Interviewer: What surface does this binder cover on its target, a cytotoxin from Bacillales?

Designer: The 66-residue minibinder lies across the target's N-terminal strand, parts of neighbouring strands and the adjoining helices. The patch mixes hydrophobic side chains with charged ones, mostly positive. All the structures and outcomes we discuss are computed predictions, and none comes from an experiment.

Interviewer: The target sequence is: MVILRRTSRFDKSFTELDPQSQKAIKKALRFMINNLSHPSLRAKKMEGWDNIFEASANMDIRITFHFEKPDTIVLRNCGHHDKTLKKP

The binder's starting sequence is: QEDIEVLMREHENQRGVRLTPRDRRQFLREFRAHRRAGGTMTAVEFMAVFIARVAKKRMLAWADSQ

A model of the two together, with the target as the first chain:
């Protein structure tokens, strides 16, 4: 069972988004808590980063995260695709 | 494992989760019940499961409040 932990950076990015994007992120977080392998998340390791992963909240909205052993997913950033993946 | 308070603090620090006094009492009740029913989880194993449950509940509550 995994633990999701928010960072201040994730929270700041989240608050700057429109309500529809925020709603998509909240739904994605519920999937991540229950099953990180859920196909809708399309979770994958980011190329070029040792321990940074991305998940999709919808077609445009991304969540970035990394793992901390033994059981924690640290939520790093969220938002529109290009901006978020430029600073994951 | 009679030094459960030390164990709790270690797990809290490792995961960034602070248990309330109510959470601590609930852990003790559930762990004792587990052992009385013949359960074989150690205090370490049971604490990991318990803290994950608390963290999940808090994350879901946060999401609902947004």
């Amino acid at each position: 069972m995994v633990i999701l932990r928010r960072t201040s950076r994730f929270d700041k990015s989240f608050t700057e988004l429109d309500p529809q994007s925020q709603k998509a992120i909240k739904k994605a977080l519920r999937f991540m808590i229950n099953n990180l392998s859920h196909p809708s998340l399309r979770a994958k390791k980011m190329e070029g980063w040792d321990n940074i992963f991305e998940a999709s909240a919808n077609m445009d909205i991304r969540i970035t995260f990394h793992f901390e052993k033994p059981d924690t997913i640290v939520l790093r950033n969220c938002g529109h695709h290009d901006k978020t993946l430029k600073k994951p | 494992q009679e030094d459960i308070e030390v164990l709790m603090r270690e797990h809290e620090n490792q995961r960034g989760v602070r248990l309330t006094p109510r959470d601590r009492r609930q852990f003790l009740r559930e762990f004792r019940a587990h052992r009385r029913a013949g359960g074989t989880m150690t205090a370490v194993e049971f604490m990991a499961v318990f803290i994950a449950r608390v963290a999940k509940k808090r994350m879901l509550a946060w999401a609902d409040s947004q």

Each design modifies the parent sequence, meaning the best so far. What happens with isoleucine in place of the binder's Ala63, which rests against target Lys26 from helix 3?

Designer: It is predicted to improve binding, and Ile63 enters the parent sequence. It keeps the Lys26 contact and adds target Leu29 and Arg30. The larger hydrophobic side chain probably covers helix surface that alanine cannot reach.

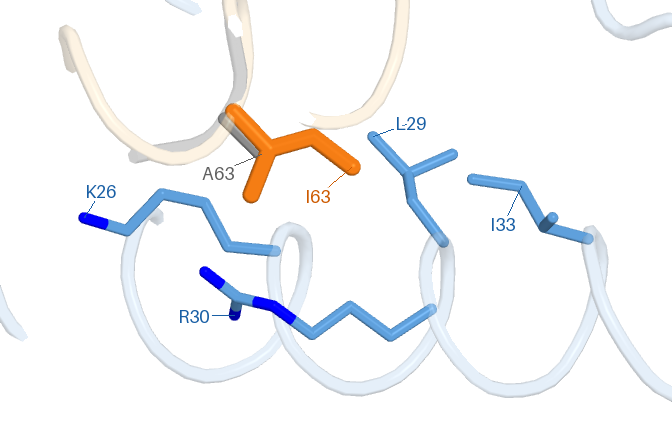
Isoleucine (orange) in place of binder Ala63 (gray), with target Lys26, Leu29, Arg30 and Ile33 in blue. Dashes in these pictures mark polar contacts in a single prediction; the description keeps to bonds found in a majority of the models.

Interviewer: One turn earlier, binder Met59 touches target Leu4, Arg6 and Ile33. What about phenylalanine in its place?

Designer: Predicted binding is about the same, so methionine stays. The ring adds target Leu29 and Leu75, but binder Leu60 loses target Ile33 and binder Ile63 loses Leu29. The gains and losses may cancel.

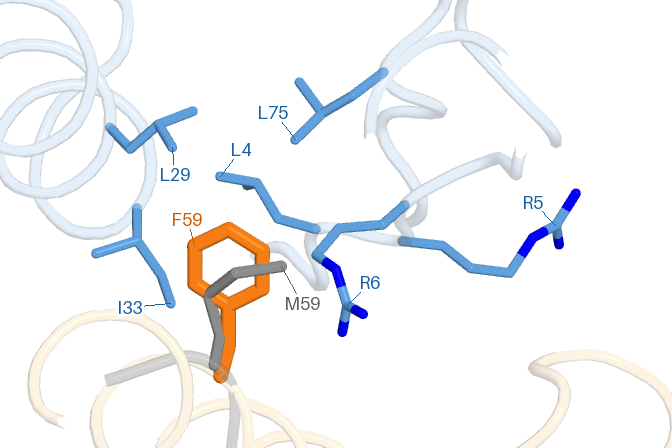
Phenylalanine in place of binder Met59, with target Leu4, Arg5, Arg6, Leu29, Ile33 and Leu75.

Interviewer: And arginine in place of Lys57, a binder helix 3 residue with no lasting target contact?

Designer: That is expected to make little difference, and it is not kept. Arginine does not engage the target either, and it carries the same charge.

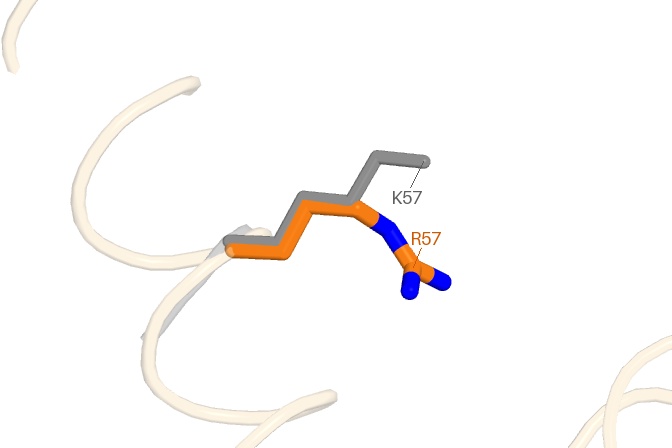
Arginine in place of binder Lys57, with no target residue close enough to show.

Interviewer: Suppose the binder has alanine in place of Arg32 and leucine in place of Ile63. Arg32, in helix 2, is off the interface, while Ile63 meets target Lys26, Leu29 and Arg30.

Designer: The pair is predicted to impair binding severely, so the parent sequence stands. Ala32 makes no contact and leucine touches the same residues, but distant contacts rearrange: binder Gln14, for example, trades target Pro70 for a backbone hydrogen bond to target Arg5. Leucine's different branching may shift how the binder sits, though this design cannot separate the two substitutions.

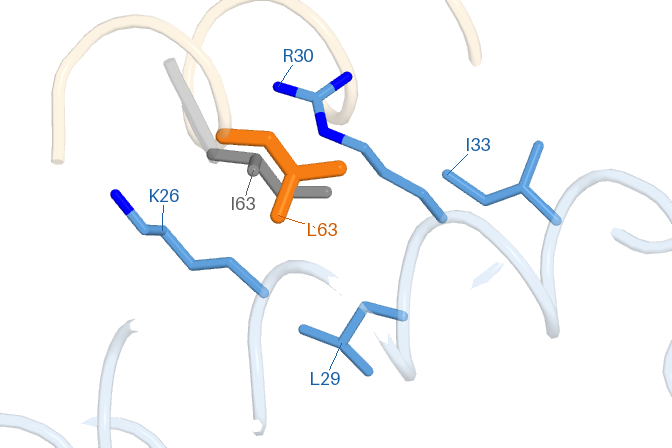
Leucine in place of binder Ile63, with target Lys26, Leu29, Arg30 and Ile33.

Interviewer: What of alanine in place of Arg22 in binder helix 2, with lysine in place of Arg58 in helix 3? Neither arginine holds on to the target.

Designer: Together they are expected to hurt, and both are dropped. The new residues also stay clear, yet binder Lys56 loses its hydrogen bond to target Asn34, and binder Gln14 and Arg15 lose packing against target Pro70 and Asp71. The effect looks indirect, with no evident cause.

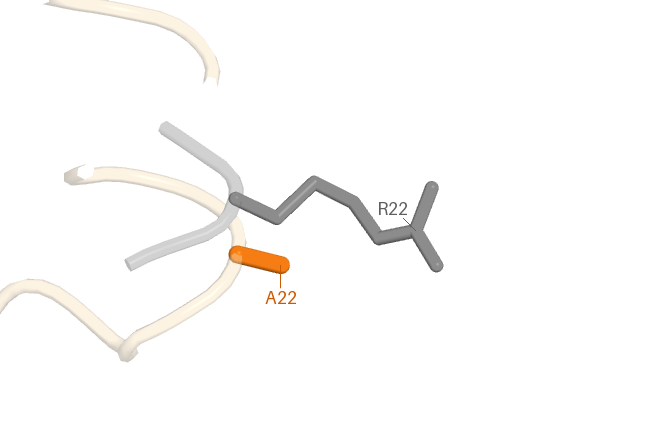
Alanine in place of binder Arg22, with no target residue near enough to draw.

Interviewer: How does aspartate fare in place of binder Met59, which lies against target Leu4, Arg6 and Ile33?

Designer: It is predicted to impair binding greatly, and Met59 remains. No reliable bound arrangement emerges, so there are no contacts to read. A short, charged side chain is probably costly to bury where the nonpolar methionine and phenylalanine both fit.

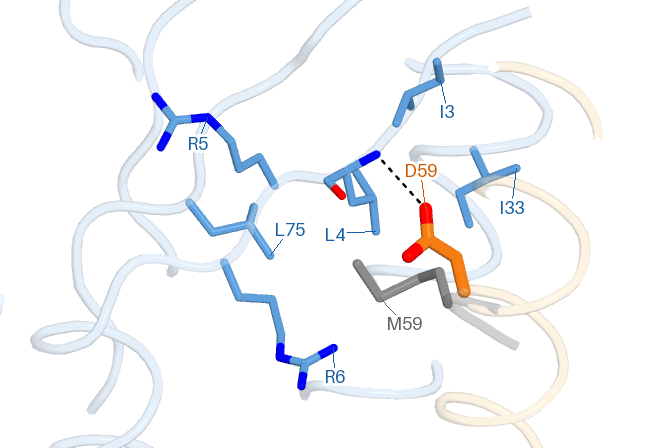
Aspartate in place of binder Met59, with target Ile3, Leu4, Arg5, Arg6, Ile33 and Leu75.

Interviewer: And threonine in place of binder Ile63, against target Lys26, Leu29 and Arg30?

Designer: This is expected to hurt badly, so isoleucine stays. Threonine keeps Leu29 and Arg30 and makes a backbone hydrogen bond to Arg30, but loses Lys26. Distant contacts rearrange as in the leucine design. Threonine branches like isoleucine but is smaller and polar, which suggests that hydrophobic bulk matters here.

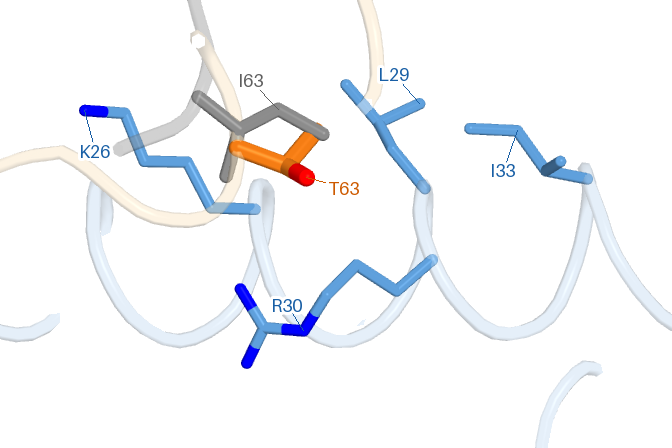
Threonine in place of binder Ile63, with target Lys26, Leu29, Arg30 and Ile33.

Interviewer: Next door, binder Asp64 forms a salt bridge with target Arg30. What does valine do in its place?

Designer: Valine is predicted to impair binding and is not adopted. It finds no stable partner, and the hydrogen bond from binder Lys56 to target Asn34 also disappears. Losing the charge pair is the likeliest cause.

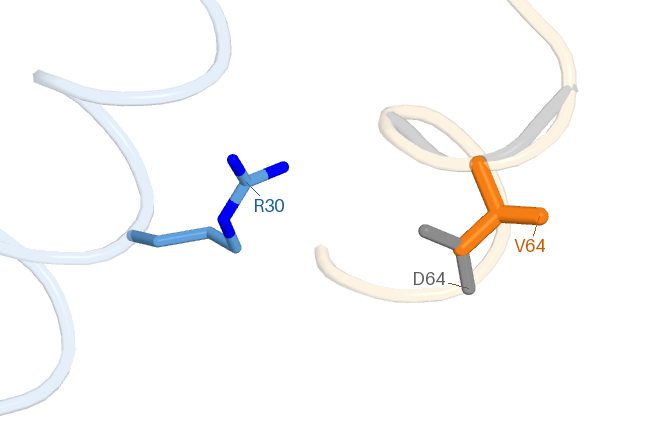
Valine in place of binder Asp64, with target Arg30.

Interviewer: What if the binder takes phenylalanine in place of Ile63 and serine in place of Asp64? That alters both the packing against target Lys26, Leu29 and Arg30 and the salt bridge.

Designer: The combination is expected to hurt a great deal, and neither is kept. The binder has no dependable modelled position. The ring may be too bulky, and serine lacks the charge, but their shares of the damage are unknown.

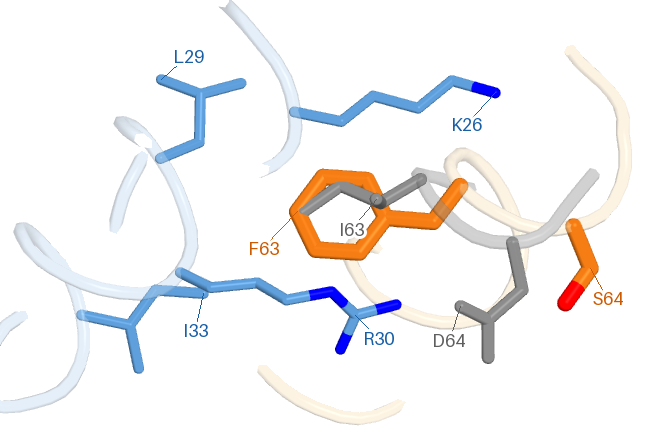
Phenylalanine and serine in place of binder Ile63 and Asp64, with target Lys26, Leu29, Arg30 and Ile33.

Interviewer: Consider alanine in place of the binder's noncontacting Arg32, with phenylalanine in place of Met59, the partner of target Leu4, Arg6 and Ile33.

Designer: No real change in binding is predicted, and the parent sequence holds. Ala32 stays off the target. The ring again adds target Leu29 and Leu75, while binder Leu60 loses Ile33. Since Ala32 is tolerated here, leucine at position 63 is the likelier culprit in their earlier pairing.

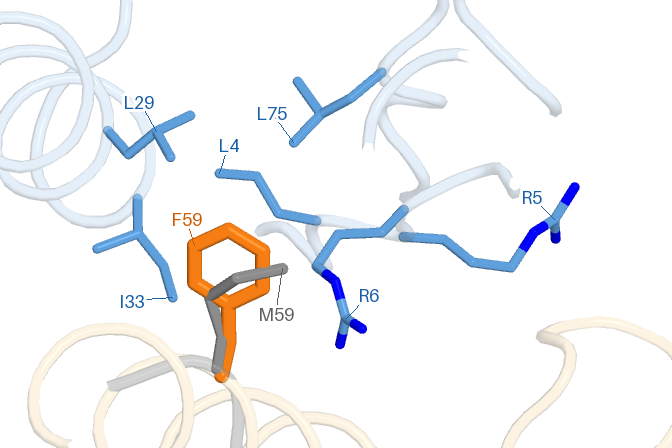
Phenylalanine in place of binder Met59, with target Leu4, Arg5, Arg6, Leu29, Ile33 and Leu75.

Interviewer: Binder Ala55, in helix 3, sits against target Ile3. What about lysine in its place?

Designer: The substitution is predicted to impair binding, so alanine stays. Lysine still touches Ile3, but binder Arg15 loses packing with target Ile3 and Asp71, and binder Gln14 leaves target Pro70. The long, charged side chain may push helix 1 aside.

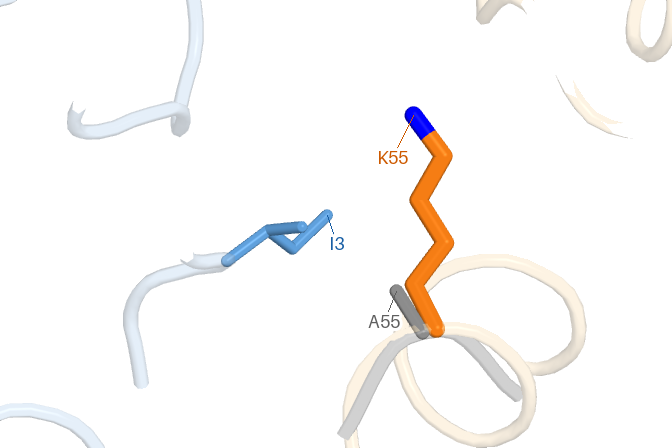
Lysine in place of binder Ala55, with target Ile3.

Interviewer: And glutamate in place of Pro21 with alanine in place of Arg36? Both lie in binder helix 2, without steady target partners.

Designer: They are expected neither to help nor to hurt, and are not carried forward. The replacements also stay outside the interface, which probably explains it.

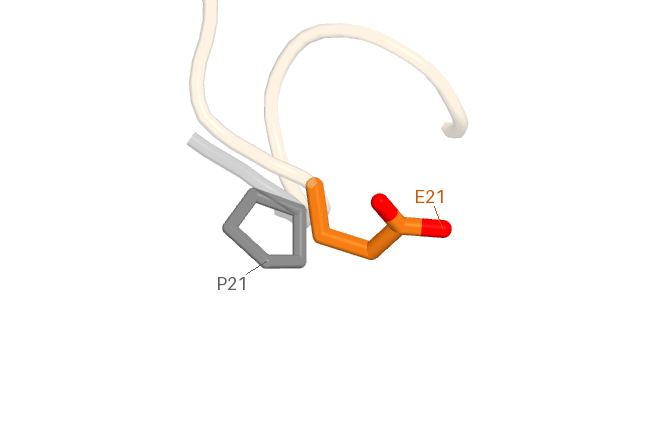
Glutamate in place of binder Pro21, with no target residue close enough to show.

Interviewer: What about lysine in place of Gly16, in the binder loop after helix 1, and lysine in place of Arg24, in helix 2? Neither original residue consistently touches the target.

Designer: This design is predicted to improve binding, and both lysines join the parent sequence. Lys24 makes no contact, while Lys16 lies against target Arg5 despite their like charges. Packing along the side chains may outweigh the repulsion, but neither substitution appears alone, so neither can take the credit.

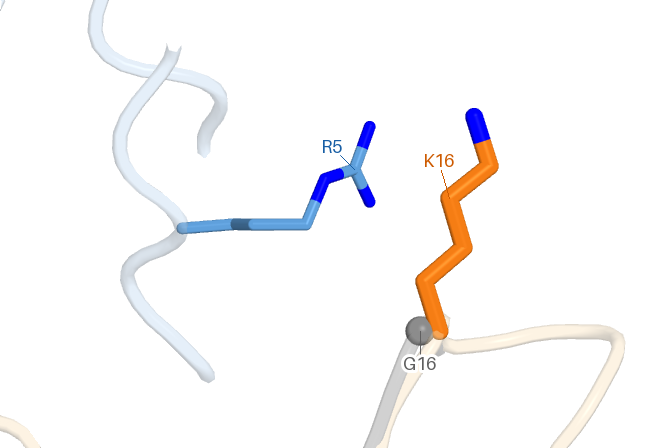
Lysine in place of binder Gly16, with target Arg5.

Interviewer: Binder Met59 now touches target Leu4, Arg6, Leu29 and Ile33. What happens with phenylalanine in its place, plus alanine in place of Val6, a noncontacting residue of binder helix 1?

Designer: Expected binding stays level, so neither is retained. Ala6 is clear of the target. The ring gains target Leu75 while binder Leu60 loses Ile33, apparently another even trade.

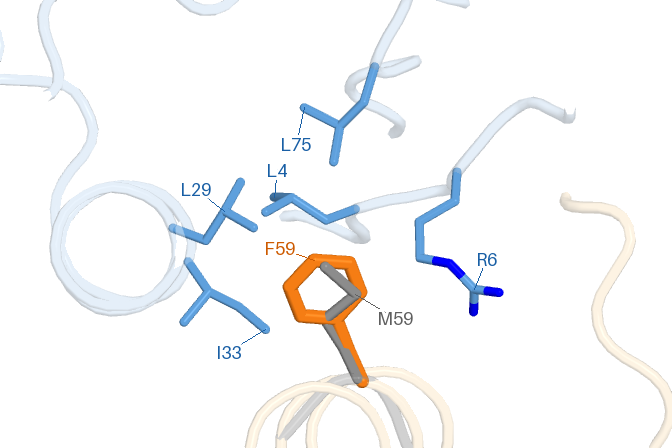
Phenylalanine in place of binder Met59, with target Leu4, Arg6, Leu29, Ile33 and Leu75.

Interviewer: How about aspartate in place of Gln14, which meets target Pro70 from binder helix 1?

Designer: It is predicted to leave binding much as it is, and glutamine stays. Aspartate only grazes target Lys69 and Pro70, while binder Lys16 gains a salt bridge to target Glu68, perhaps offsetting the reduced packing.

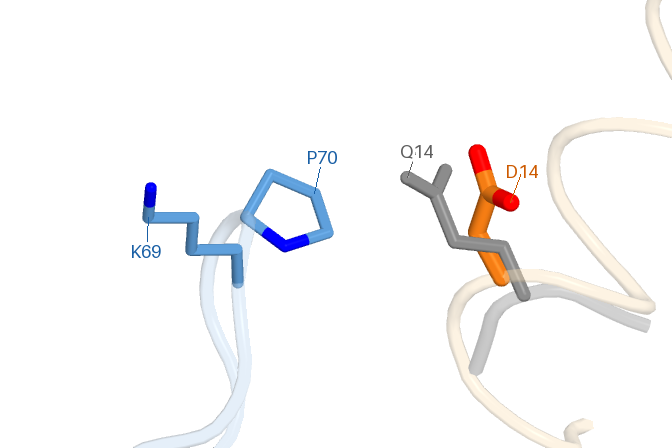
Aspartate in place of binder Gln14, with target Lys69 and Pro70.

Interviewer: And glutamate in place of binder Asp64, the salt bridge partner of target Arg30?

Designer: The predicted effect is neutral, so the parent sequence keeps aspartate. Glutamate only brushes Arg30. Given the valine result, a negative charge nearby may matter more than an exact pairing.

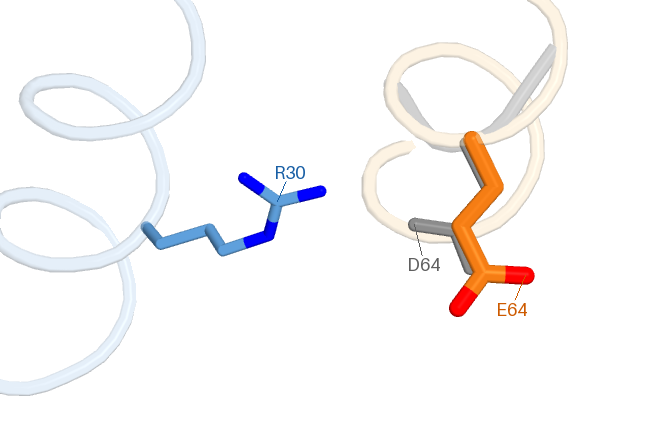
Glutamate in place of binder Asp64, with target Arg30.

Interviewer: Suppose that same substitution opposite target Arg30 comes with valine in place of Ile51, a binder helix 3 residue lightly touching target Ile3.

Designer: That pair is expected to hurt and is set aside. Glu64 does form the salt bridge here, but Val51 no longer reaches the target. Because glutamate alone is neutral, suspicion falls on valine, whose shorter side chain may loosen packing near Ile3 or within the binder.

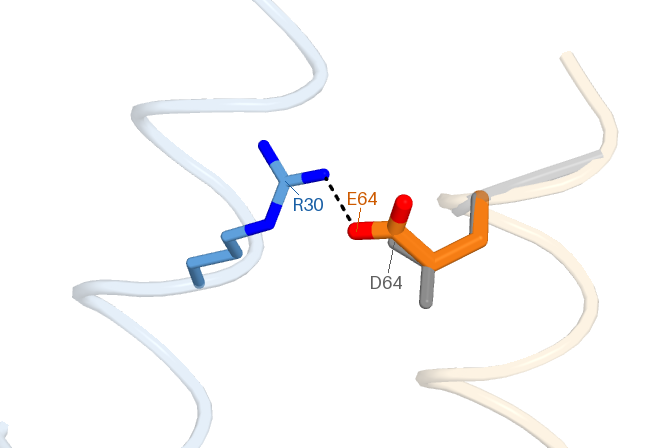
Glutamate in place of binder Asp64, with target Arg30.

Interviewer: What about glutamate in place of the binder's noncontacting Pro21, with phenylalanine in place of Met59, which meets target Leu4, Arg6, Leu29 and Ile33?

Designer: Binding is predicted to be essentially unchanged, and the parent sequence stands. Glu21 has no target partner. The ring reaches target Leu75, but binder Leu60 and Ile63 lose Ile33 and Leu29 respectively, so it seems to gain at its neighbours' expense.

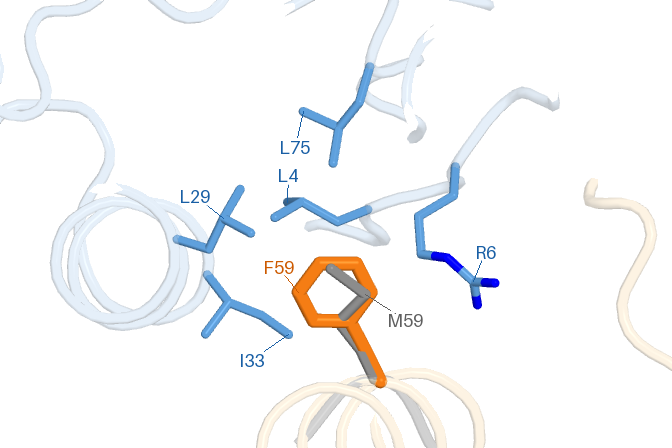
Phenylalanine in place of binder Met59, with target Leu4, Arg6, Leu29, Ile33 and Leu75.

Interviewer: With Lys16 and Lys24 in the binder, what does lysine do in place of Ala55, against target Ile3?

Designer: Here it is predicted to impair binding severely, and Ala55 remains. Lysine keeps Ile3, and binder Lys56 and Gln66 gain packing with target Met1 and Lys26. However, binder Gln14 and Arg15 lose the same packing as before, again suggesting crowding of helix 1. The contacts do not clearly explain the larger penalty.

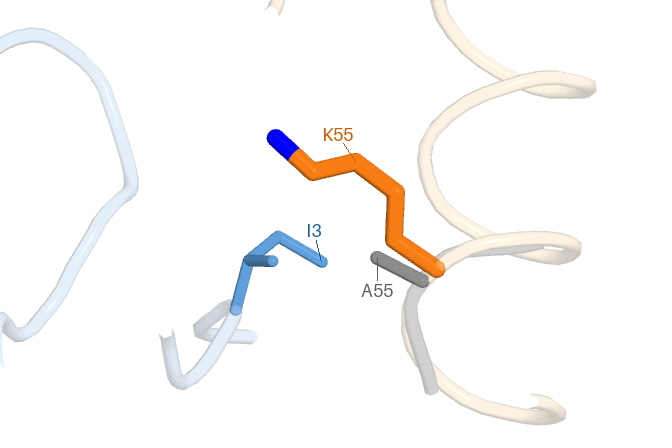
Lysine in place of binder Ala55, with target Ile3.

Interviewer: Which design comes out best overall?

Designer: The one with isoleucine in place of Ala63 and lysines in place of Gly16 and Arg24. It is predicted to bind far better than the start, with a confidently modelled interface.

Its sequence is: QEDIEVLMREHENQRKVRLTPRDKRQFLREFRAHRRAGGTMTAVEFMAVFIARVAKKRMLAWIDSQ

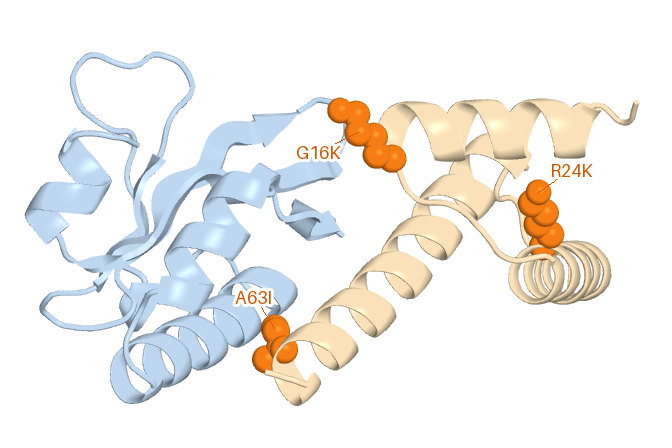
The whole final complex, with the target pale blue, the binder pale orange and side chains that differ from the start as orange spheres.

Interviewer: So what does this target want from a binder?

Designer: The predictions favor a hydrophobic face on binder helix 3. At position 63 they prefer isoleucine against target Lys26, Leu29 and Arg30. Position 59 takes methionine or phenylalanine, and position 55 suits a small alanine against target Ile3. Position 64 favors an acidic side chain near target Arg30, and isoleucine seems worth keeping at 51.

Other contacts in the best model have no substitutions to weigh them: binder Trp62 against target Arg6 and Phe14, Ala52 against target Met1 and Ile3, Lys56 and Leu60 against target Ile33, and Arg15 paired with target Asp71. The binder's lysines at 16 and 24 are favored as a pair.

The predictions argue against aspartate at 59, lysine at 55, valine at 64, and threonine or probably leucine at 63. Phenylalanine at 63 with serine at 64 is also disfavored, as is alanine at 22 with lysine at 58, so even positions outside the interface call for care.